# Mutating an antibody Fv against a muconolactone isomerase domain

The site posed a mixed chemical problem: a largely helical surface where glutamates lay among methionine, tyrosine and branched aliphatic side chains. A binder had to cover the nonpolar groups without stranding the charges beside them. The target was a muconolactone isomerase domain-containing protein from the Bacteroidota/Chlorobiota group.

Target sequence: MVEFGLPAVFTEDFVRLIPRQRDFVNRLLAEGKIKSYSLAMDRSRVWVVFAATSEYEVMESIGQFPLVEYMTPNIMELAFHNAQDMVLQFSMN

Starting Fv: VH: EVQLQQSGPELVKPGASVKISCKASGYSIIRFFSNWVKQSHGKSLEWIGDIFALIGKASYNQKFKARATLTVDKSSSTAYMELRSLTSEDSAVYYCVKQIRVASGLAAMDVWGTGTTVTVSS VL: DIVMTQSPASLAVSLGQRATISCRASKSVLYKGYNSLHWYQQKPGQPPKLLIYLASTLQSGVPVRFSGSGSGTDFTLNIHPVEEEDVATYYCQHMLGSSVTFGSGTKLEIK

The two are predicted to dock like this:
């Protein structure tokens, strides 16, 4: 799992990149490269659970995020991840 | 254009340290690993280590781990390699190298720096 | 660690002929369906340059007279036809995470 710290102020440049960021992570989700992603209600953090075989693979994926230069990542290896994938979906966007 | 411009030649004494700079231009240094490679006698290539500046995490070849330190100054887009406790065996050309993702979890070294000659003499 | 053994150490080839360079890995370099083996060219007085990646894919701007083949442990770089500008030392490399090793190099000369 990677926890990303977000900036306190969303600049115009940041906001312009949000659609590209969303499209990129949704592609990773569709490809099975990530299992889930979540945004905190106060918009201070994003959590992304990667399906990867190495930390190198995670770092290479993070480097491609449109918003990565505004983020502060912290990588944590998980023992397991379990999620309900289709019962209730809230609008995340 | 992607370029890696390295600092000039170093002449140092045994037991000293050297710190080599590598200025990246034409790309975001935090988005890619920066690698360091030693070339001895104009032929033998050895990997020293890599660093991912966004996280500040470095990995090292065990041969160099005790004596090498890799850092990146994000604001100047400059990677650094410090090598300590130099001996004549450390006389070589040192390259900084950008890697590129070629497949999921796989990389190649696509752009090499200009090289820095280090000469260790008494 | 994976040891990369190149042969020959040097090779002299006539212009227009075929040069063949071999690289053997001490164990398979296959990872997720790809051979993590790359070829580099180093001309005298220059840094190395990426030539071929993943055993057989040409890097952008590399002439088609260069080709790579092989799988698992045994790999070949072919140059046909050999031209004057191909005078260089050629290196194979395995690269996977922190597992990064180079062959000893093959010097190509024109005879």
């Amino acid at each position: 799992m990677v926890e990303f710290g977000l900036p306190a102020v969303f600049t115009e440049d940041f906001v312009r990149l949000i659609p590209r960021q969303r499209d990129f992570v949704n592609r990773l989700l569709a490809e099975g490269k990530i299992k889930s992603y979540s945004l905190a209600m106060d918009r201070s953090r994003v959590w992304v659970v990667f399906a990867a075989t190495s930390e190198y693979e995670v770092m290479e994926s993070i480097g491609q995020f449109p918003l990565v230069e505004y983020m502060t990542p912290n990588i944590m290896e998980l023992a397991f991840h379990n999620a309900q994938d289709m019962v209730l979906q809230f609008s995340m966007n | 254009e992607v370029q890696l411009q390295q600092s000039g030649p170093e002449l140092v004494k045994p037991g000293a340290s050297v710190k080599i700079s590598c200025k990246a231009s034409g790309y975001s240094i935090i988005r890619f690993f920066s690698n360091w490679v030693k070339q001895s006698h104009g032929k033998s290539l050895e990997w020293i280590g890599d660093i991912f500046a966004l996280i500040g995490k470095a990995s090292y070849n065990q041969k160099f781990k005790a004596r090498a330190t890799l850092t990146v100054d994000k604001s100047s887009s400059t990677a650094y390699m410090e090598l300590r406790s130099l001996t004549s065996e450390d006389s070589a050309v040192y390259y900084c190298v950008k890697q590129i993702r070629v497949a999921s979890g796989l990389a190649a070294m696509d752009v090499w720096g200009t090289g820095t000659t280090v000469t260790v003499s008494s | 660690d994976i040891v990369m053994t190149q042969s020959p150490a040097s090779l002299a080839v006539s212009l227009g002929q075929r040069a063949t360079i071999s690289c053997r890995a001490s164990k398979s370099v296959l990872y997720k369906g790809y051979n993590s083996l790359h070829w580099y060219q180093q001309k005298p007085g220059q840094p190395p340059k990426l030539l071929i990646y993943l055993a057989s894919t040409l890097q952008s701007g590399v002439p088609v007279r260069f080709s790579g083949s092989g799988s698992g442990t045994d790999f070949t770089l072919n140059i046909h036809p050999v031209e004057e500008e191909d005078v260089a030392t050629y290196y194979c490399q395995h690269m996977l995470g922190s597992s990064v090793t180079f062959g000893s190099g093959t010097k190509l000369e024109i005879k």

All structures and outcomes here were predicted by a model, and none was measured. Numbering runs sequentially along each chain, and the parent sequence means the best design at that point.

## Mutant 1: heavy-chain R31N+F33I

In CDR-H1, Arg31 hydrogen-bonded to the target backbone at Gly63, Phe65 and Pro66, lay against Gly63 and Val68, and formed a salt bridge with Glu69. Heavy-chain Phe33 covered target Tyr56, Met59 and Glu60. The mutations were predicted to render the binder far less potent than the parent sequence. No reliable pose emerged. Asparagine probably lacked the reach and charge to replace arginine, though F33I may have contributed.

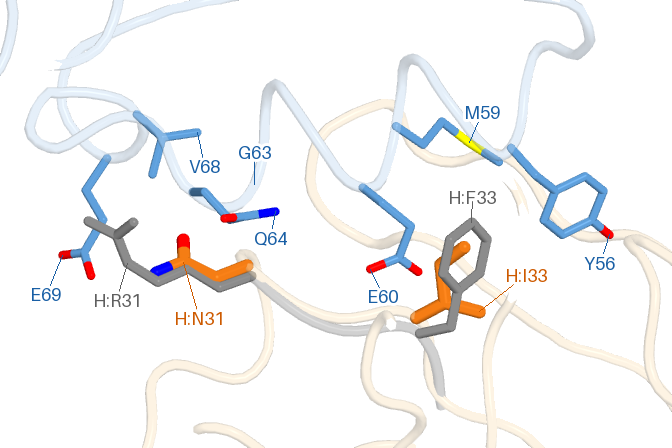
Heavy-chain R31N+F33I near target Tyr56, Met59 and Glu69, with old side chains gray, new ones orange and target residues blue. In every panel, a dashed line is a polar contact in that particular model; the text follows the consensus of the predictions, so the two can differ.

## Mutant 2: heavy-chain R31V+G105H

Valine replaced the backbone-binding Arg31, and histidine replaced CDR-H3 Gly105, which grazed target Glu57 and Glu60. When modelled, this binder greatly underperformed the parent sequence and could not be placed confidently. Valine's side chain donates no hydrogen bonds, a plausible cause, although histidine may also have crowded the interface.

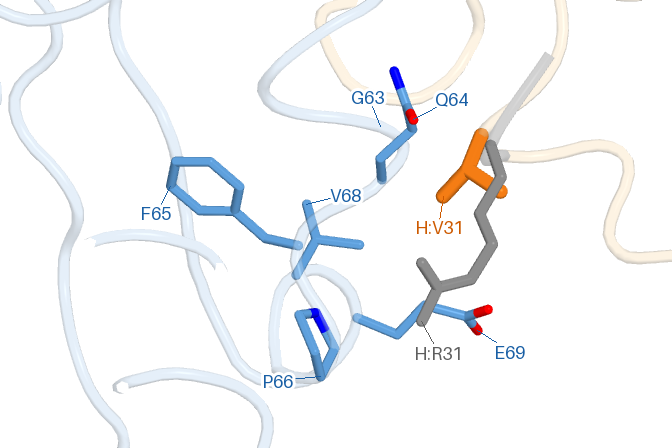
Heavy-chain R31V near target Gly63, Pro66 and Glu69.

## Mutant 3: heavy-chain R31W+L54I

Arg31, the partner of target Glu69, changed alongside CDR-H2 Leu54, which nestled against target Ile62, Val68 and Pro73. Carrying both mutations, the Fv was expected to bind far more weakly than the parent sequence. Its pose was uncertain; tryptophan's bulk presumably could not reproduce arginine's polar network.

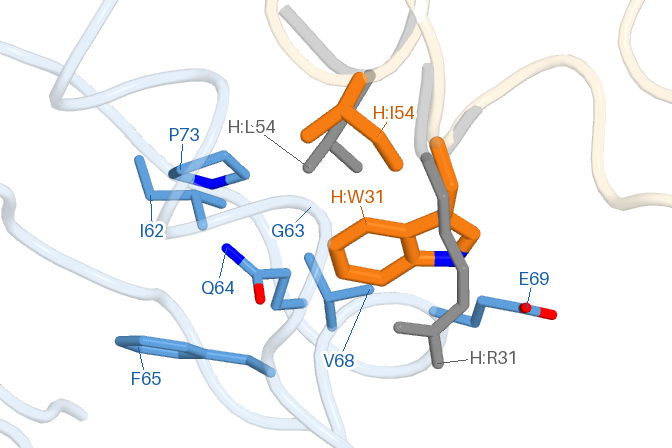
Heavy-chain R31W+L54I, laid onto the earlier design's pose, near target Ile62, Glu69 and Pro73.

## Mutant 4: heavy-chain Q99R + light-chain G97D

CDR-H3 Gln99 scarcely reached target Glu60, and CDR-L3 Gly97 only brushed target Tyr56. The pair made the binder more potent in prediction, and this mutant became the parent sequence. Arg99 formed a salt bridge with target Glu60, Asp97 hydrogen-bonded to target Ser54, and both pressed against Tyr56. Complementary polar contacts at underused positions likely helped, but neither mutation could be credited alone.

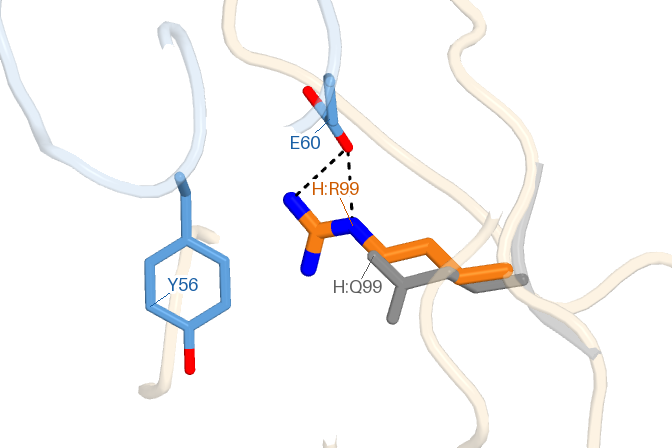
Heavy-chain Q99R near target Tyr56 and Glu60.

## Mutant 5: heavy-chain R31E+D50S

Arg31 paired with target Glu69, while CDR-H2 Asp50 touched and hydrogen-bonded to target Tyr56. The modelled mutant fell far short of the parent sequence and had no dependable pose. Reversing the charge probably repelled Glu69, and serine may have been too short to reach Tyr56.

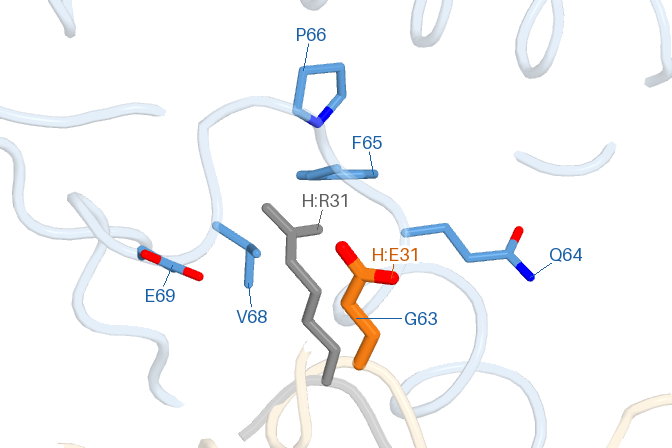
Heavy-chain R31E near target Gly63, Phe65 and Glu69.

## Mutant 6: heavy-chain F52V+S104E

CDR-H2 Phe52 rested on target Met59 and Ile62, while CDR-H3 Ser104 now only skimmed target Lys33 and Glu57. With these mutations, predicted binding was much weaker than for the parent sequence. Val52 kept Met59 but lost Ile62, and Glu104 formed a salt bridge with Lys33 while approaching the like-charged Glu57. Despite new nonpolar contacts elsewhere in CDR-H2, heavy-chain Ser28 and Arg31 lost their bonds to target Glu69, and Arg31 its bond to Pro66. This suggested that the interface had shifted at CDR-H1's expense.

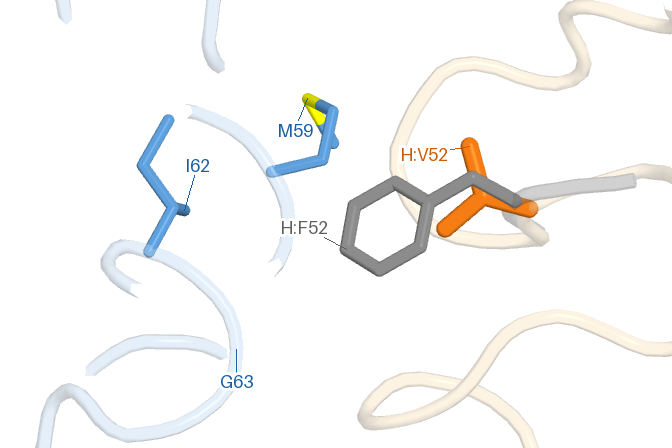
Heavy-chain F52V near target Met59, Ile62 and Gly63.

## Mutant 7: heavy-chain F33A + light-chain S98Y

Phe33 spanned target Tyr56, Met59 and Glu60, and CDR-L3 Ser98 flanked that same tyrosine. The mutations lowered computed potency relative to the parent sequence. Tyr98 still touched Tyr56, but Ala33 made no lasting contact, and heavy-chain Ser59 lost its hydrogen bond to Tyr56. Removing the phenyl ring probably left the helix poorly covered.

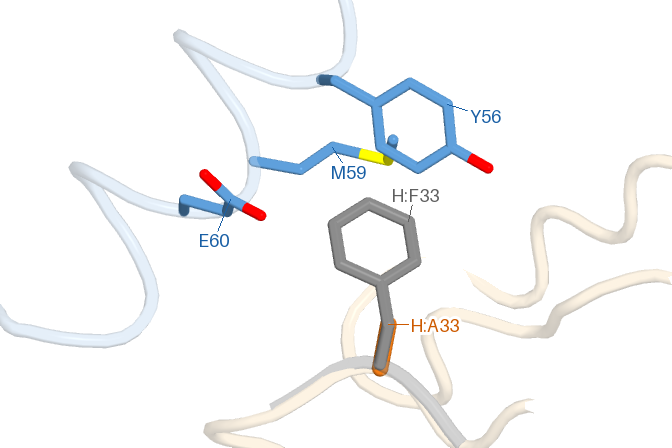
Heavy-chain F33A near target Tyr56, Met59 and Glu60.

## Mutant 8: heavy-chain F52V + light-chain D97A

Phe52 covered target Met59 and Ile62, and Asp97 engaged target Ser54 and Tyr56. In the prediction, this binder badly underperformed the parent sequence. No trustworthy pose was found. Both mutants containing F52V fared poorly, which implicated the lost ring without isolating it.

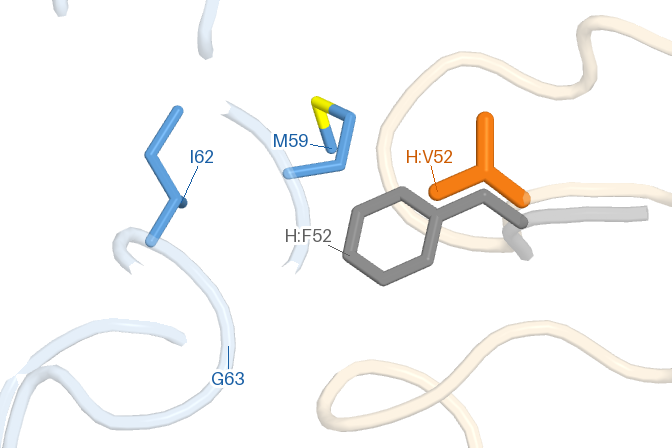
Heavy-chain F52V beside target Met59 and Ile62.

## Mutant 9: heavy-chain R31H+F52E

Arg31 held the target backbone and Glu69, while Phe52 lay over target Met59 and Ile62. Carrying histidine and glutamate there, the Fv was predicted to be a far weaker binder than the parent sequence. Its placement was unresolved. Histidine is shorter than arginine and mostly neutral, and a carboxylate suits a nonpolar patch poorly, so either could have been responsible.

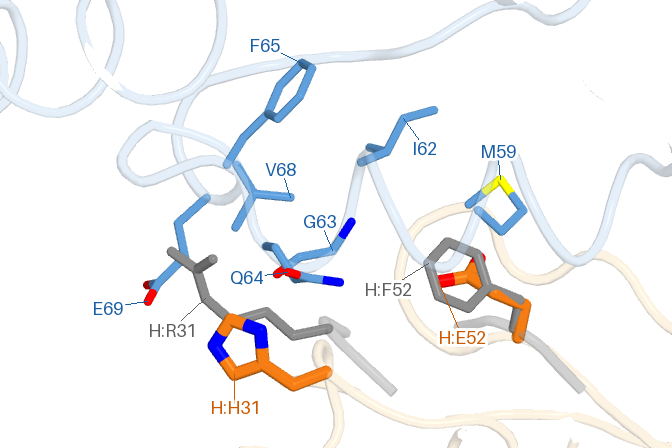
Heavy-chain R31H+F52E near target Met59, Ile62 and Glu69.

## Mutant 10: heavy-chain S28G+F33I

In CDR-H1, Ser28 hydrogen-bonded to target Glu69, and Phe33 contacted target Tyr56, Met59 and Glu60. The pair was expected to leave the binder less potent than the parent sequence. Gly28 lost the hydrogen bond, while Ile33 retained Tyr56 and Met59 but missed Glu60. Isoleucine appeared to be only a partial substitute for the ring.

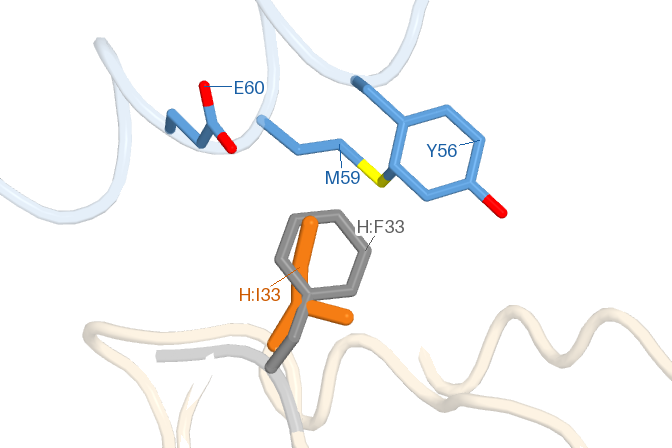
Heavy-chain F33I near target Tyr56, Met59 and Glu60.

## Mutant 11: heavy-chain F33P+L54E

Phe33 sat on the target helix around Met59, and Leu54 met target Ile62, Val68 and Pro73. Assessed computationally, the mutant performed far below the parent sequence, with no convincing pose. Proline may have distorted CDR-H1, and burying glutamate among nonpolar groups would likely be costly.

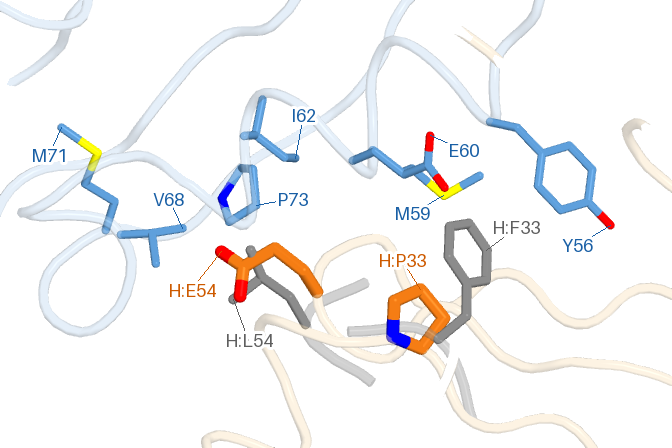
Heavy-chain F33P+L54E, laid onto the earlier design's pose, near target Tyr56, Ile62 and Pro73.

## Mutant 12: heavy-chain I30P+R99F

CDR-H1 Ile30 leaned on target Glu69, while Arg99 touched target Tyr56 and paired with Glu60. With both replaced, computed binding was far weaker than for the parent sequence. The pose was indeterminate. Phenylalanine cannot form a salt bridge, and proline may have disturbed the neighbouring heavy-chain Arg31.

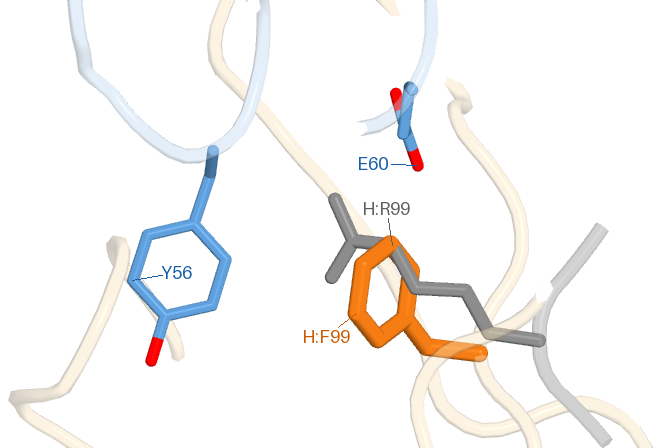
Heavy-chain R99F near target Tyr56 and Glu60.

## Mutant 13: heavy-chain L54M + light-chain D97T

Leu54 contacted target Ile62, Val68 and Pro73, and Asp97 hydrogen-bonded to target Ser54. The mutations reduced predicted potency below that of the parent sequence. Met54 traded target Ile62 for Met71, and heavy-chain Phe52 also lost Ile62. Thr97 stayed against target Tyr56 without the Ser54 bond. Either loss could have explained the decline.

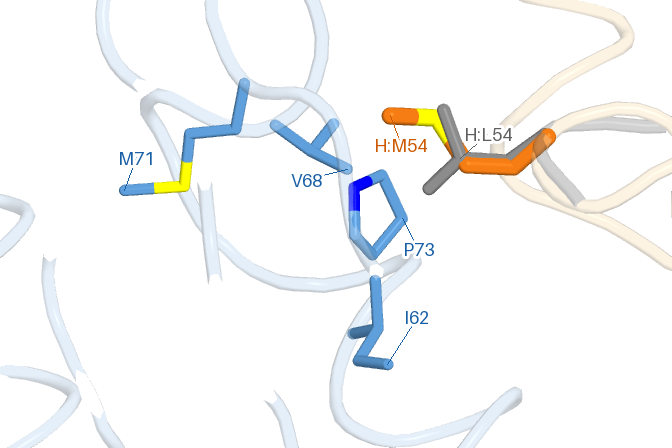
Heavy-chain L54M near target Ile62, Val68, Met71 and Pro73.

## Mutant 14: heavy-chain A58T+S104D

CDR-H2 Ala58 had no persistent target contact, and Ser104 lightly touched target Lys33 and Glu57. When modelled, the mutant outperformed the parent sequence and replaced it. Thr58 remained out of contact, Asp104 sat near the like-charged Glu57, and heavy-chain Lys57 shifted its packing from target Glu55 to Met59 while keeping its salt bridge. These contacts did not readily explain the gain.

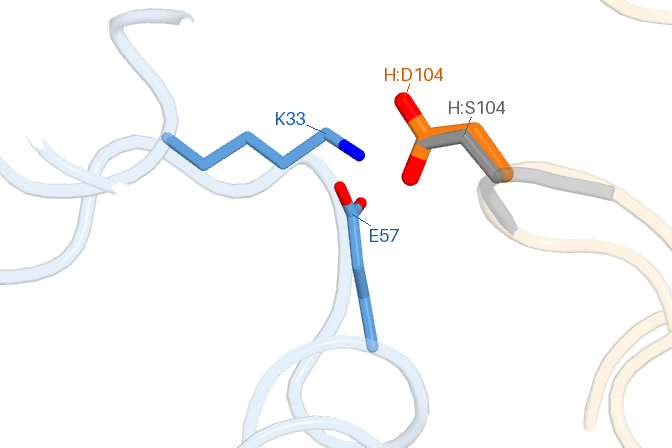
Heavy-chain S104D near target Lys33 and Glu57.

## Mutant 15: heavy-chain S34T + light-chain S98A

CDR-H1 Ser34 made no stable target contact, whereas Ser98 bordered target Tyr56. Carrying both mutations, the Fv was expected to bind much like the parent sequence, which was retained. Thr34 added no contact and Ala98 still met Tyr56, suggesting that the Ser98 hydroxyl was dispensable.

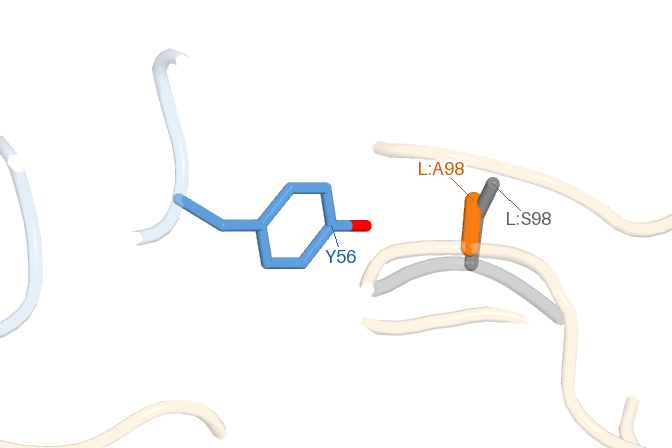
Light-chain S98A near target Tyr56.

## Mutant 16: heavy-chain I55T + light-chain D97S

CDR-H2 Ile55 lay across target Met59, Pro73 and Ile75, and Asp97 bonded to target Ser54. The pair was predicted to make the binder less potent than the parent sequence. Thr55 only grazed that patch, heavy-chain Leu54 lost target Ile62 and Val68, and Ser97 kept target Tyr56 but not Ser54. Looser nonpolar packing and the missing hydrogen bond were both plausible causes.

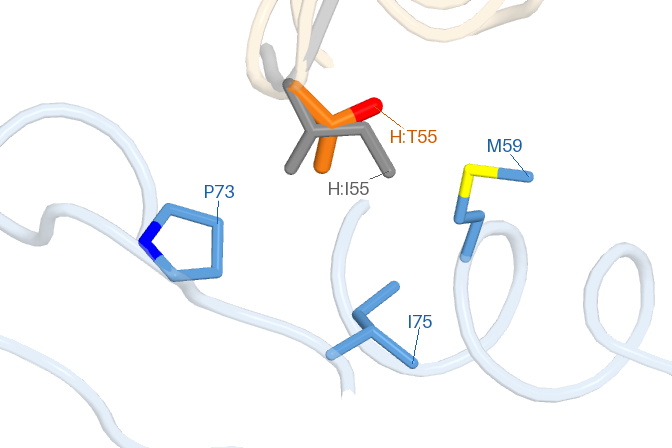
Heavy-chain I55T near target Met59, Pro73 and Ile75.

## Mutant 17: light-chain Y31H+S98A

CDR-L1 Tyr31 hydrogen-bonded to target Thr53, and Ser98 adjoined target Tyr56. The modelled binder performed like the parent sequence and was not carried forward. Ala98 preserved its contact while His31 made no steady one, so the Thr53 bond seemed to contribute little.

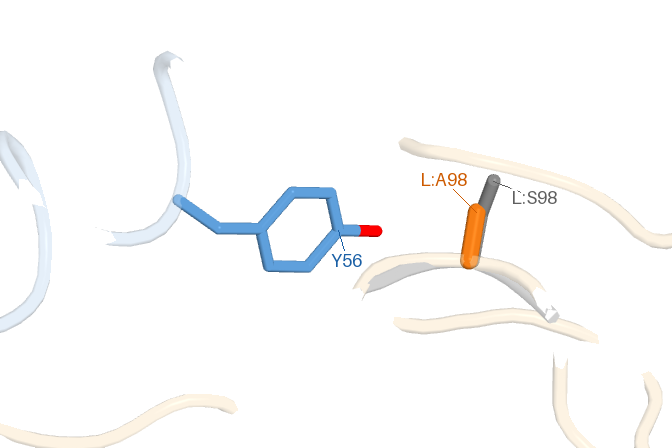
Light-chain S98A beside target Tyr56.

## Mutant 18: heavy-chain F32Y + light-chain S98A

CDR-H1 Phe32 had no consistent target contact, and Ser98 touched target Tyr56. With these mutations, predicted binding was about equal to that of the parent sequence, which stayed in place. Tyr32 brushed target Gln64, probably too lightly to matter, and Ala98 kept Tyr56. Heavy-chain Asp104 no longer sat close to target Glu57, with no evident benefit.

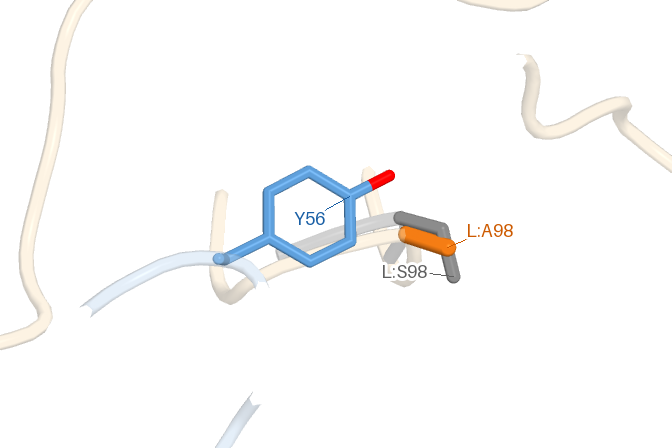
Light-chain S98A with target Tyr56.

## The resulting design and the target's preferences

Mutant 14 was the best design overall, carrying heavy-chain A58T+Q99R+S104D and light-chain G97D. It was predicted to be far better than the starting Fv, with moderate confidence in its interface.

Final Fv: VH: EVQLQQSGPELVKPGASVKISCKASGYSIIRFFSNWVKQSHGKSLEWIGDIFALIGKTSYNQKFKARATLTVDKSSSTAYMELRSLTSEDSAVYYCVKRIRVADGLAAMDVWGTGTTVTVSS VL: DIVMTQSPASLAVSLGQRATISCRASKSVLYKGYNSLHWYQQKPGQPPKLLIYLASTLQSGVPVRFSGSGSGTDFTLNIHPVEEEDVATYYCQHMLDSSVTFGSGTKLEIK

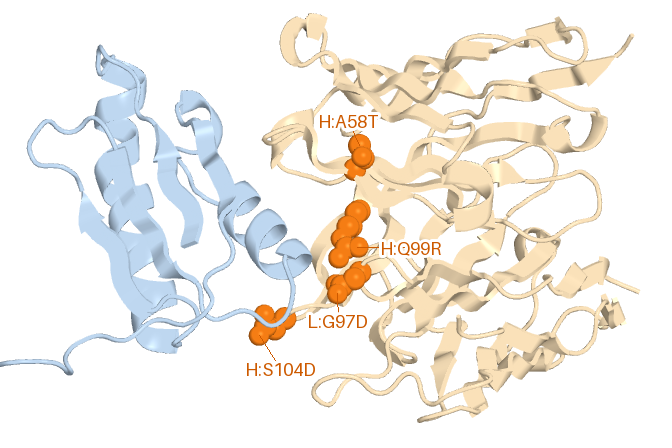
The final complex, with the target pale blue, the binder pale orange and side chains differing from the start as orange spheres.

Because mutations came in pairs, preferences at single positions remained inferences. The predictions favored arginine at heavy-chain 31, reaching the target backbone and Glu69, and at heavy-chain 99, pairing with target Glu60. They also favored light-chain Asp97, whose hydrogen bond to target Ser54 neither serine nor threonine reproduced. Over the target's nonpolar surface, from Tyr56 and Met59 to Pro73 and Ile75, they preferred aromatic heavy-chain Phe33 and Phe52 with aliphatic Leu54 and Ile55.

Heavy-chain Thr58 and Asp104 were favored together for unclear reasons, and modest changes were tolerated at heavy-chain 32 and 34 and light-chain 31 and 98. The predictions argued against replacing either arginine or light-chain Asp97, shrinking the central rings, or putting polar side chains on the nonpolar patch, and possibly against proline in CDR-H1.